# Editing a minibinder against an ArsR/SmtB family regulator

The target was a bacterial metalloregulator, a transcription factor of the ArsR/SmtB family.

Target sequence: MPETRNSLPDVFDALGDPVRLAIVERLMKEGEVSAGEIAAPFSISKPAISRHISVLEKAGVIERRVDRQFRFLRVRNDTMNDLASWIEHYRRFWETSFDRLEKLFPPAEAEEPNGKSKNEEDNHGR

Starting design, an 84-residue minibinder: SNLRMQALFAFLRFNQILKLVEAGEHVLADVDIEENPDGTYNVDVEIEVVEDPPDPAAVRENAKKALLKLKKLIKRLMKKIEAQ

A model of the two together, with the target as the first chain:
């Protein structure tokens, strides 16, 4: 039964959707929230919200506690801590993502990249 | 661990936007970052995929700025975590 490995790529994929990440972020902030309360602020259909919740459950990101007929949702802290540790320890993950940003938005061009560094566009952000 | 969670969520939001833009989507991203007195951050990210934007270049520039904000935040958070 417990081939107990968190499928961290599956967790990462489950959290890639804006609605699902917003659900998880709310649960992290508020703790335990009923399924009805989670659905209410979104303007999407109840079946669509229910599918998002199911994806998060299947990935092991959230869990359900049933109290009579109420369904309460909360984040699985062990899963989120494992993911956070994984990203922290595998620096190439976020470096690879930064390289992908460079491919989408290349620096202006070769002539003004400036070895001068501190005064560059990075500092221009203000 | 609070800083680690913030780094995780910043990274997840970064990759979320990045993946959508790589797929050719027009992504409107609103990233709001405030540093708290204790050195942690309040980060609010809103993401919307827009189907036929009137100004696709402006949408692309917005997504670039959001990604750069999140990259900068991730680097600051990782540096603070390493200093612990």
């Amino acid at each position: 039964m417990p081939e107990t490995r968190n499928s961290l790529p599956d967790v990462f994929d489950a959290l890639g959707d804006p609605v699902r990440l917003a659900i998880v972020e709310r649960l992290m902030k508020e703790g335990e929230v009923s399924a009805g309360e989670i659905a209410a602020p979104f303007s999407i259909s109840k079946p669509a919200i229910s599918r998002h919740i199911s994806v998060l459950e299947k990935a092991g990101v959230i869990e359900r506690r049933v109290d009579r007929q109420f369904r309460f949702l909360r984040v699985r802290n062990d899963t989120m801590n494992d993911l956070a540790s994984w990203i922290e320890h595998y620096r190439r993950f976020w470096e690879t993502s930064f390289d992908r940003l460079e491919k989408l938005f290349p620096p202006a061009e070769a002539e003004e990249p400036n070895g001068k560094s501190k005064n560059e566009e990075d500092n221009h952000g203000r | 661990s609070n800083l680690r969670m913030q780094a995780l969520f910043a990274f997840l939001r970064f990759n979320q936007i990045l993946k959508l833009v790589e797929a050719g989507e027009h992504v409107l991203a609103d990233v709001d970052i405030e540093e708290n007195p204790d050195g942690t951050y309040n980060v609010d990210v809103e993401i919307e995929v827009v189907e036929d934007p009137p100004d696709p270049a402006a949408v692309r520039e917005n997504a670039k700025k959001a990604l750069l904000k999140l990259k900068k935040l991730i680097k600051r958070l990782m540096k603070k975590i390493e200093a612990q």

The site was mostly helical, drawing on target residues from Phe12 to Met28 and from Met80 to Phe105. All structures and outcomes were computed by modelling, and none was measured in an experiment. Each mutant was made from, and compared with, the best binder so far, called the baseline.

## Glu82Lys

Binder Glu82, in helix 2, had no steady contact with the target. Carrying lysine, the mutant was predicted to bind more strongly and became the baseline. Lys82 lay near target Arg91, a like charge, so its contacts did not explain the gain.

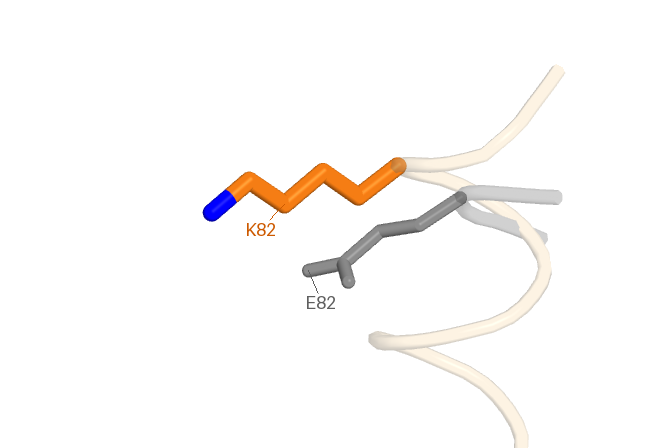
Glu82Lys, with no target residue near enough to draw; close-ups show old side chains in gray, new ones in orange and target residues in blue. The close-ups each come from a single predicted structure, whose polar contacts are dashed; the text counts only contacts that most of the models share.

## Gln16Leu + Lys71Glu

Binder Gln16, in helix 1, touched target Pro18, while Lys71, in helix 2, touched target Phe98. With both edits, the complex was expected to form more readily, and both were kept. Leu16 covered target Gly16, Asp17 and Pro18, and Glu71 added target Leu101. Broader packing may have helped, though this mutant could not separate the edits.

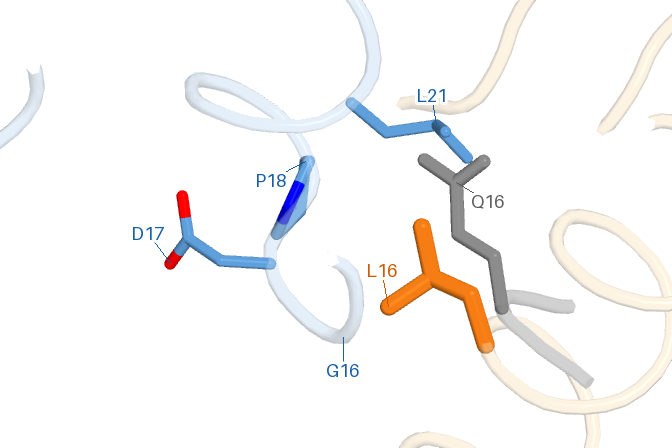
Gln16Leu with target Gly16, Asp17, Pro18 and Leu21.

## Leu16Arg

Binder Leu16 lay across target Gly16, Asp17 and Pro18. With arginine there, predicted binding was far worse, and leucine stayed. Arg16 touched only target Pro18, and binder Asn15 lost its hydrogen bonds to target Ser97 and Arg100. A long, charged side chain probably fitted this loop poorly.

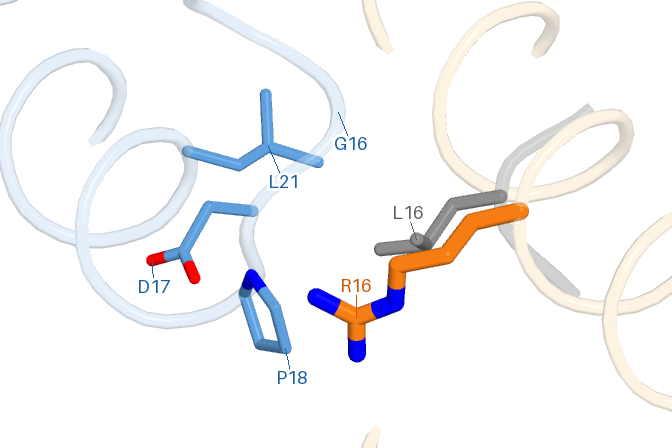
Leu16Arg with target Gly16, Asp17, Pro18 and Leu21.

## Lys75Arg

Binder Lys75, in helix 2, rested against target Phe98. The arginine mutant was modelled as no different a binder and was dropped. Arg75 met the same ring, presumably because both side chains offer a hydrocarbon stem.

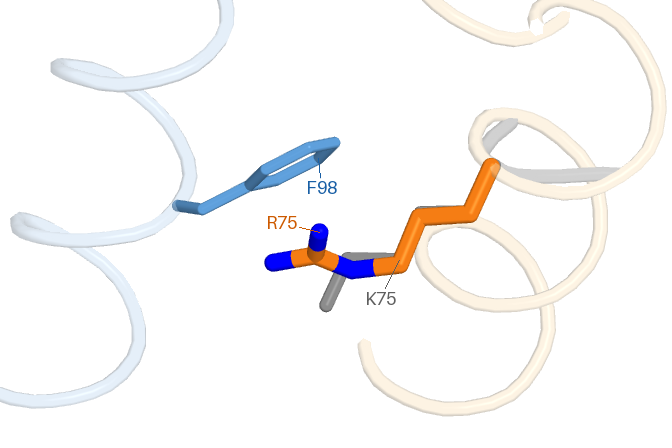
Lys75Arg beside target Phe98.

## Leu18Tyr + Lys82Gln

Binder Leu18, in helix 1, touched target Ser97, Arg100 and Leu101; Lys82 lay near target Arg91. After these edits, the complex was predicted to form less readily, so the baseline stood. Tyr18 hydrogen-bonded to the backbone of target Arg100, and Gln82 only grazed target Arg91. Binder Asn15 and Lys19 lost their hydrogen bonds to the target, perhaps through the ring's bulk, although neither edit was tested alone.

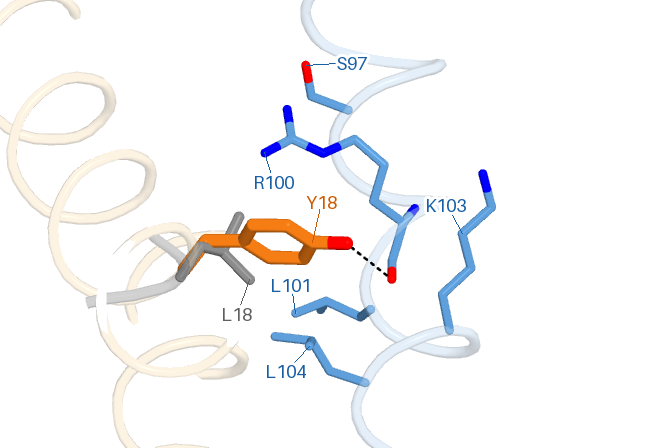
Leu18Tyr with target Ser97, Arg100, Leu101, Lys103 and Leu104.

## Glu22Phe

Binder Glu22, in helix 1, formed a salt bridge with target Arg100 and touched target Leu104. With phenylalanine, the binder was expected to bind worse, and glutamate stayed. Phe22 touched both partners, but the salt bridge disappeared, as did binder Asn15's hydrogen bond to that arginine. Nonpolar contact apparently could not replace charge pairing.

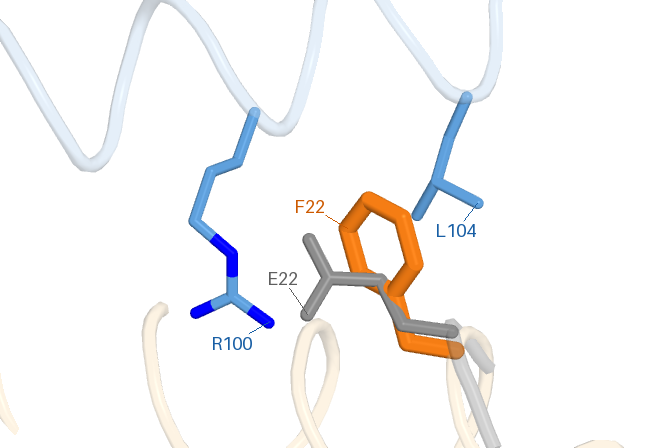
Glu22Phe with target Arg100 and Leu104.

## Phe14Val

Binder Phe14, in helix 1, sat against target Ser97, Phe98 and Leu101. Carrying valine, the mutant was computed to be a far weaker binder and was discarded. Val14 merely brushed target Ser97, probably being too short to fill the ring's space.

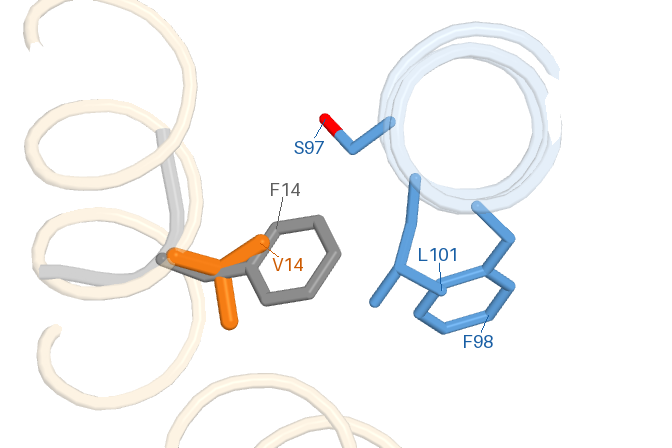
Phe14Val with target Ser97, Phe98 and Leu101.

## Phe9Asn + Leu12Tyr

In helix 1, binder Phe9 touched target Leu21, Val24, Glu25, Met28 and Met80, and binder Leu12 touched target Phe12, Leu15 and Leu21. The edited complex was predicted to form far less readily, and neither edit was kept. The binder could not be placed reliably, leaving its new contacts unknown. Asparagine's polarity, tyrosine's bulk or both may have disrupted this largely hydrophobic patch.

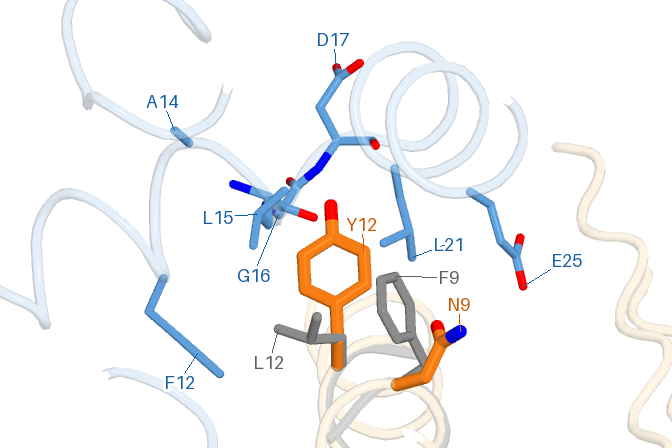
Phe9Asn + Leu12Tyr laid onto the baseline's pose, with target Phe12, Leu15, Leu21 and Glu25 among the residues drawn.

## Arg13His

Binder Arg13, in helix 1, touched target Leu21 and formed a salt bridge with target Glu25. With histidine, the binder was predicted to bind better, and this became the baseline. His13 lay against both residues and hydrogen-bonded to the glutamate. A compact polar ring may have fitted more snugly than the flexible arginine.

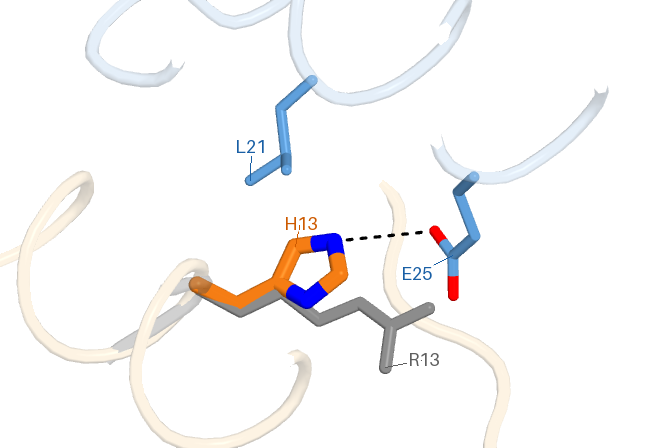
Arg13His with target Leu21 and Glu25.

## Leu8Ile

Binder Leu8, in helix 1, contacted target Leu83 and Ala84. The isoleucine mutant was modelled as a weaker binder and was set aside. Ile8 added target Met80, and binder Asp44 gained a salt bridge with target Lys29, so the contacts did not explain the loss. Isoleucine's branch near the backbone may have suited the helix less.

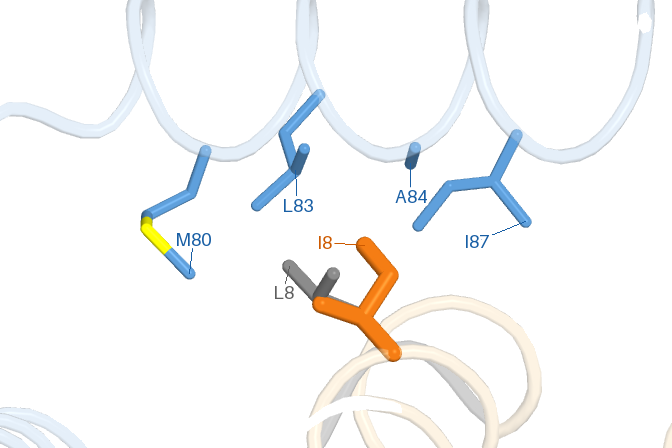
Leu8Ile with target Met80, Leu83, Ala84 and Ile87.

## Leu16Gln

Binder Leu16 still covered target Gly16, Asp17 and Pro18. With glutamine restored, the complex was expected to form less readily, so leucine remained. Gln16 kept those contacts and even hydrogen-bonded to the loop's backbone, but perhaps too weakly to repay the cost of shedding water. This reversal isolated a benefit from the earlier Gln16Leu edit.

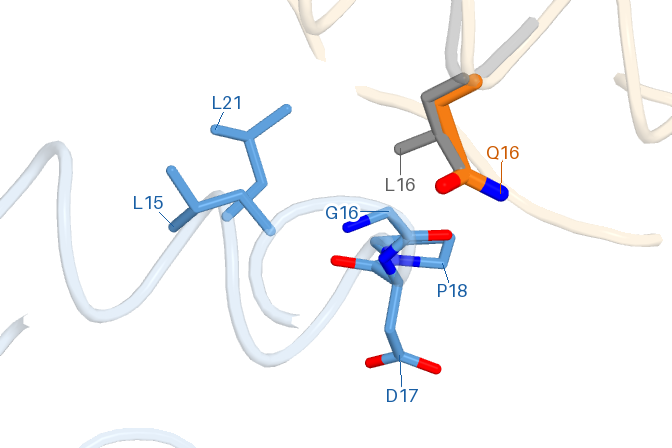
Leu16Gln with target Leu15, Gly16, Asp17, Pro18 and Leu21.

## Lys75Arg + Ile81Val

In helix 2, binder Lys75 touched target Phe98, and binder Ile81 touched target Glu88. With both edits, the binder was predicted to bind about equally well, and neither was kept. Each new residue retained its partner, suggesting tolerance of conservative changes here.

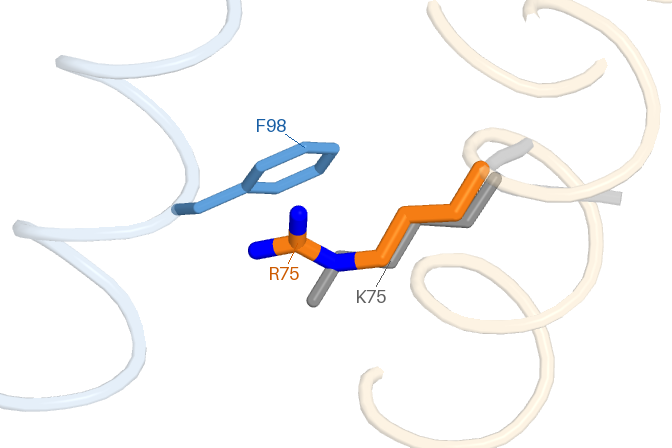
Lys75Arg beside target Phe98.

## Phe14His + Lys64Leu

Binder Phe14 met target Ser97, Phe98 and Leu101; Lys64, in helix 2, met target Phe105. Carrying both edits, the mutant was computed to be weaker and was dropped. Leu64 kept its partner, whereas His14 lost target Leu101. As with valine at position 14, binder Phe11 and Asn15 lost their contacts with target Ser97, which pointed to histidine as the cause without proving it.

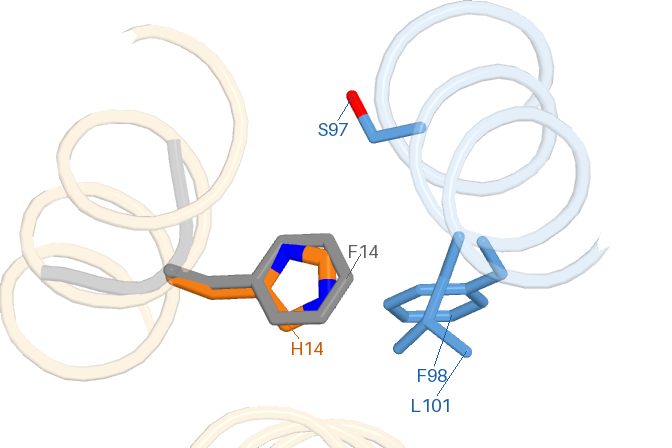
Phe14His with target Ser97, Phe98 and Leu101.

## Lys64Arg

Binder Lys64 leaned on target Phe105. With arginine, the complex was expected to form about as readily, and the baseline stood. Arg64 preserved the contact, probably through its similarly long stem.

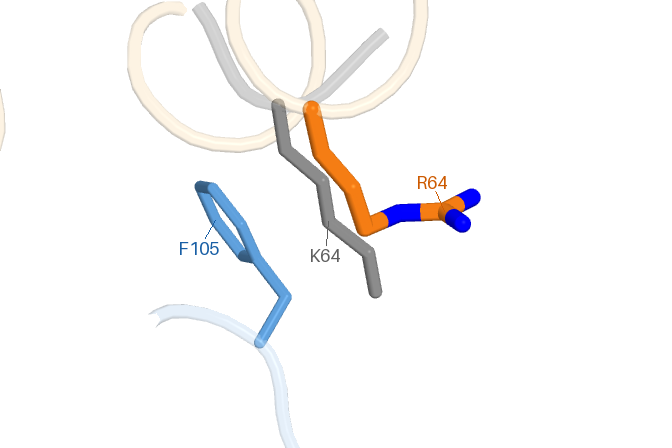
Lys64Arg beside target Phe105.

## Met78Glu

Binder Met78, in helix 2, touched target Glu88 and Trp94. With glutamate, predicted binding was worse, so methionine stayed. Glu78 kept the tryptophan but lost target Glu88, plausibly because like charges repel.

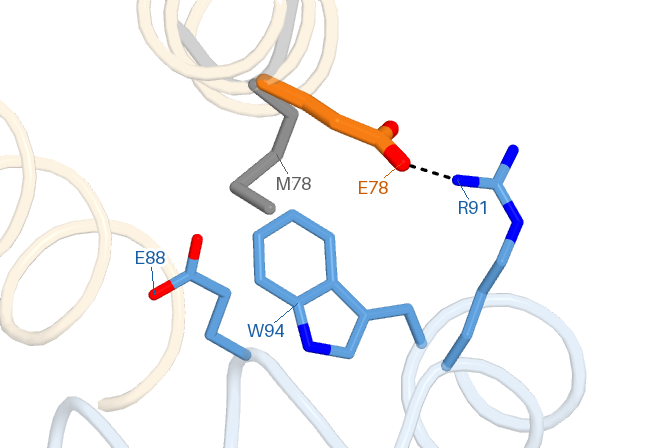
Met78Glu with target Glu88, Arg91 and Trp94.

## Met78Gln

The same binder methionine, against target Glu88 and Trp94, was next changed to glutamine. This mutant was modelled as about equal in strength and was not kept. Gln78 also touched only the tryptophan, suggesting that glutamate's penalty had come from its charge rather than the lost contact.

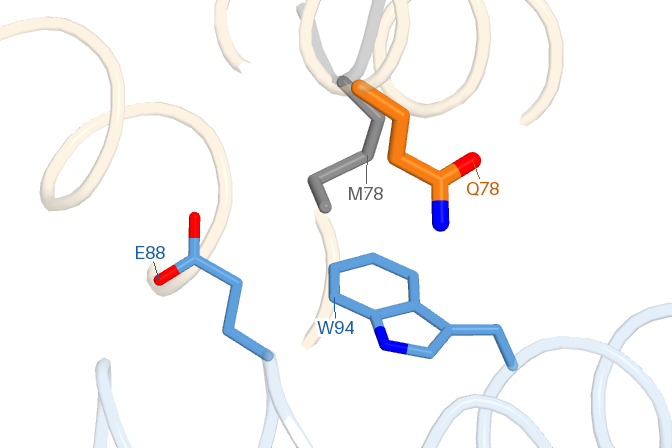
Met78Gln with target Glu88 and Trp94.

## Leu16Ile + Val49Ala

Binder Leu16 touched target Gly16, Asp17 and Pro18, while Val49, in strand 2, had no steady target contact. The edited complex was predicted to form about as readily, and the baseline was unchanged. Ile16 kept those partners and added target Leu21; Ala49 made no lasting contact. Position 16 seemed to accept another nonpolar side chain of leucine's size.

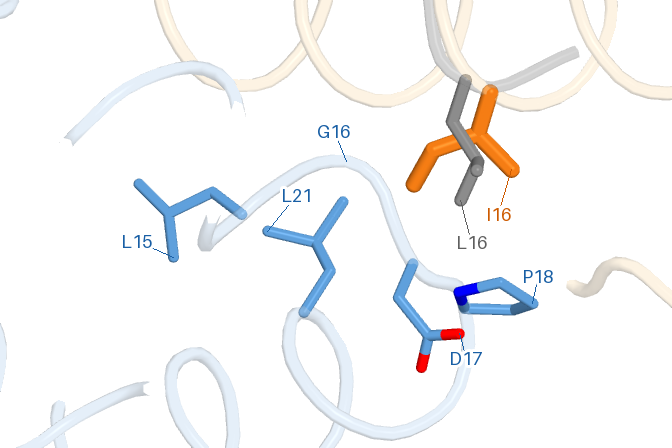
Leu16Ile with target Leu15, Gly16, Asp17, Pro18 and Leu21.

## Lys19Tyr + Lys75Leu

Binder Lys19, in helix 1, hydrogen-bonded to the backbone of target Gly16, and binder Lys75 touched target Phe98. With both edits, the binder was expected to bind worse, and both were dropped. Leu75 kept its contact, but Tyr19 only skimmed target Arg100. The lost hydrogen bond was the likelier cause, though the edits were not separated.

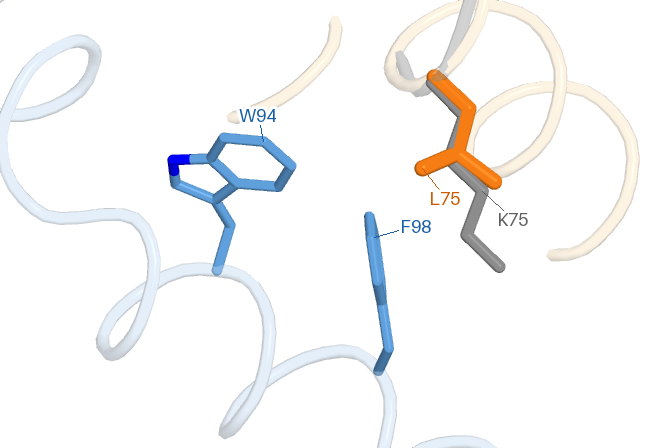
Lys75Leu with target Trp94 and Phe98.

## His13Tyr + Glu71Ile

Binder His13 touched target Leu21 and hydrogen-bonded to target Glu25; binder Glu71 touched target Phe98 and Leu101. Carrying both edits, the mutant was predicted to be far weaker and was discarded. Both new residues kept these interactions, while binder Ile74 shifted from target Phe98 to Trp94. The contacts explained neither the size of the loss nor which edit caused it.

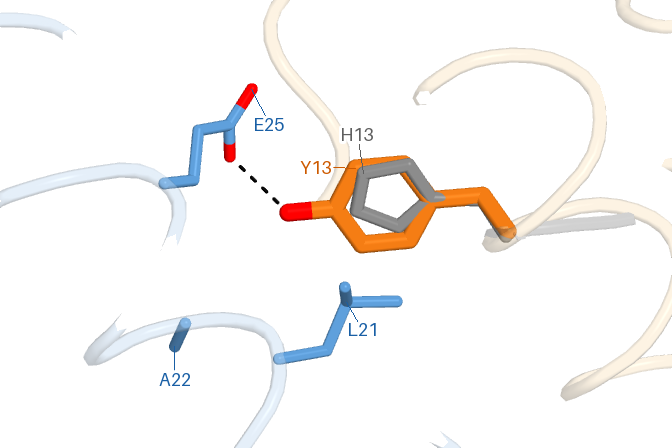
His13Tyr with target Leu21, Ala22 and Glu25.

## The final design

The best design carried Arg13His + Gln16Leu + Lys71Glu + Glu82Lys. It was predicted to bind far better than the start, with a confidently modelled interface.

Final sequence: SNLRMQALFAFLHFNLILKLVEAGEHVLADVDIEENPDGTYNVDVEIEVVEDPPDPAAVRENAKKALLKLEKLIKRLMKKIKAQ

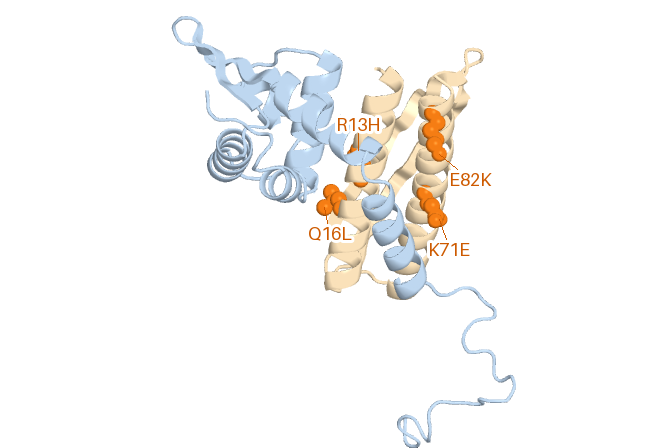
The final complex, with the target pale blue, the binder pale orange and side chains that differ from the start as orange spheres.

## What the predictions favored

Binder helix 1 carried most of the interface. The predictions favored phenylalanine at position 14, against target Phe98 and Leu101, and leucine at position 8. Position 16 suited leucine, or probably isoleucine, over the target's Gly16 loop. Binder Phe9 and Leu12, tested only together, appeared worth preserving as hydrophobic anchors.

Among polar contacts, the predictions favored binder His13 against target Glu25 and binder Glu22 against target Arg100. Paired edits gave weaker support for keeping binder Leu18 and Lys19. Helix 2 tolerated conservative changes at positions 64, 75 and 81, and benefited from Lys82 for unclear reasons; the contribution of its Glu71 was never isolated.

The binder changes to avoid, according to the predictions, were smaller or polar residues at position 14, arginine or glutamine at 16, loss of the salt bridge at 22, and a negative charge at 78 near target Glu88.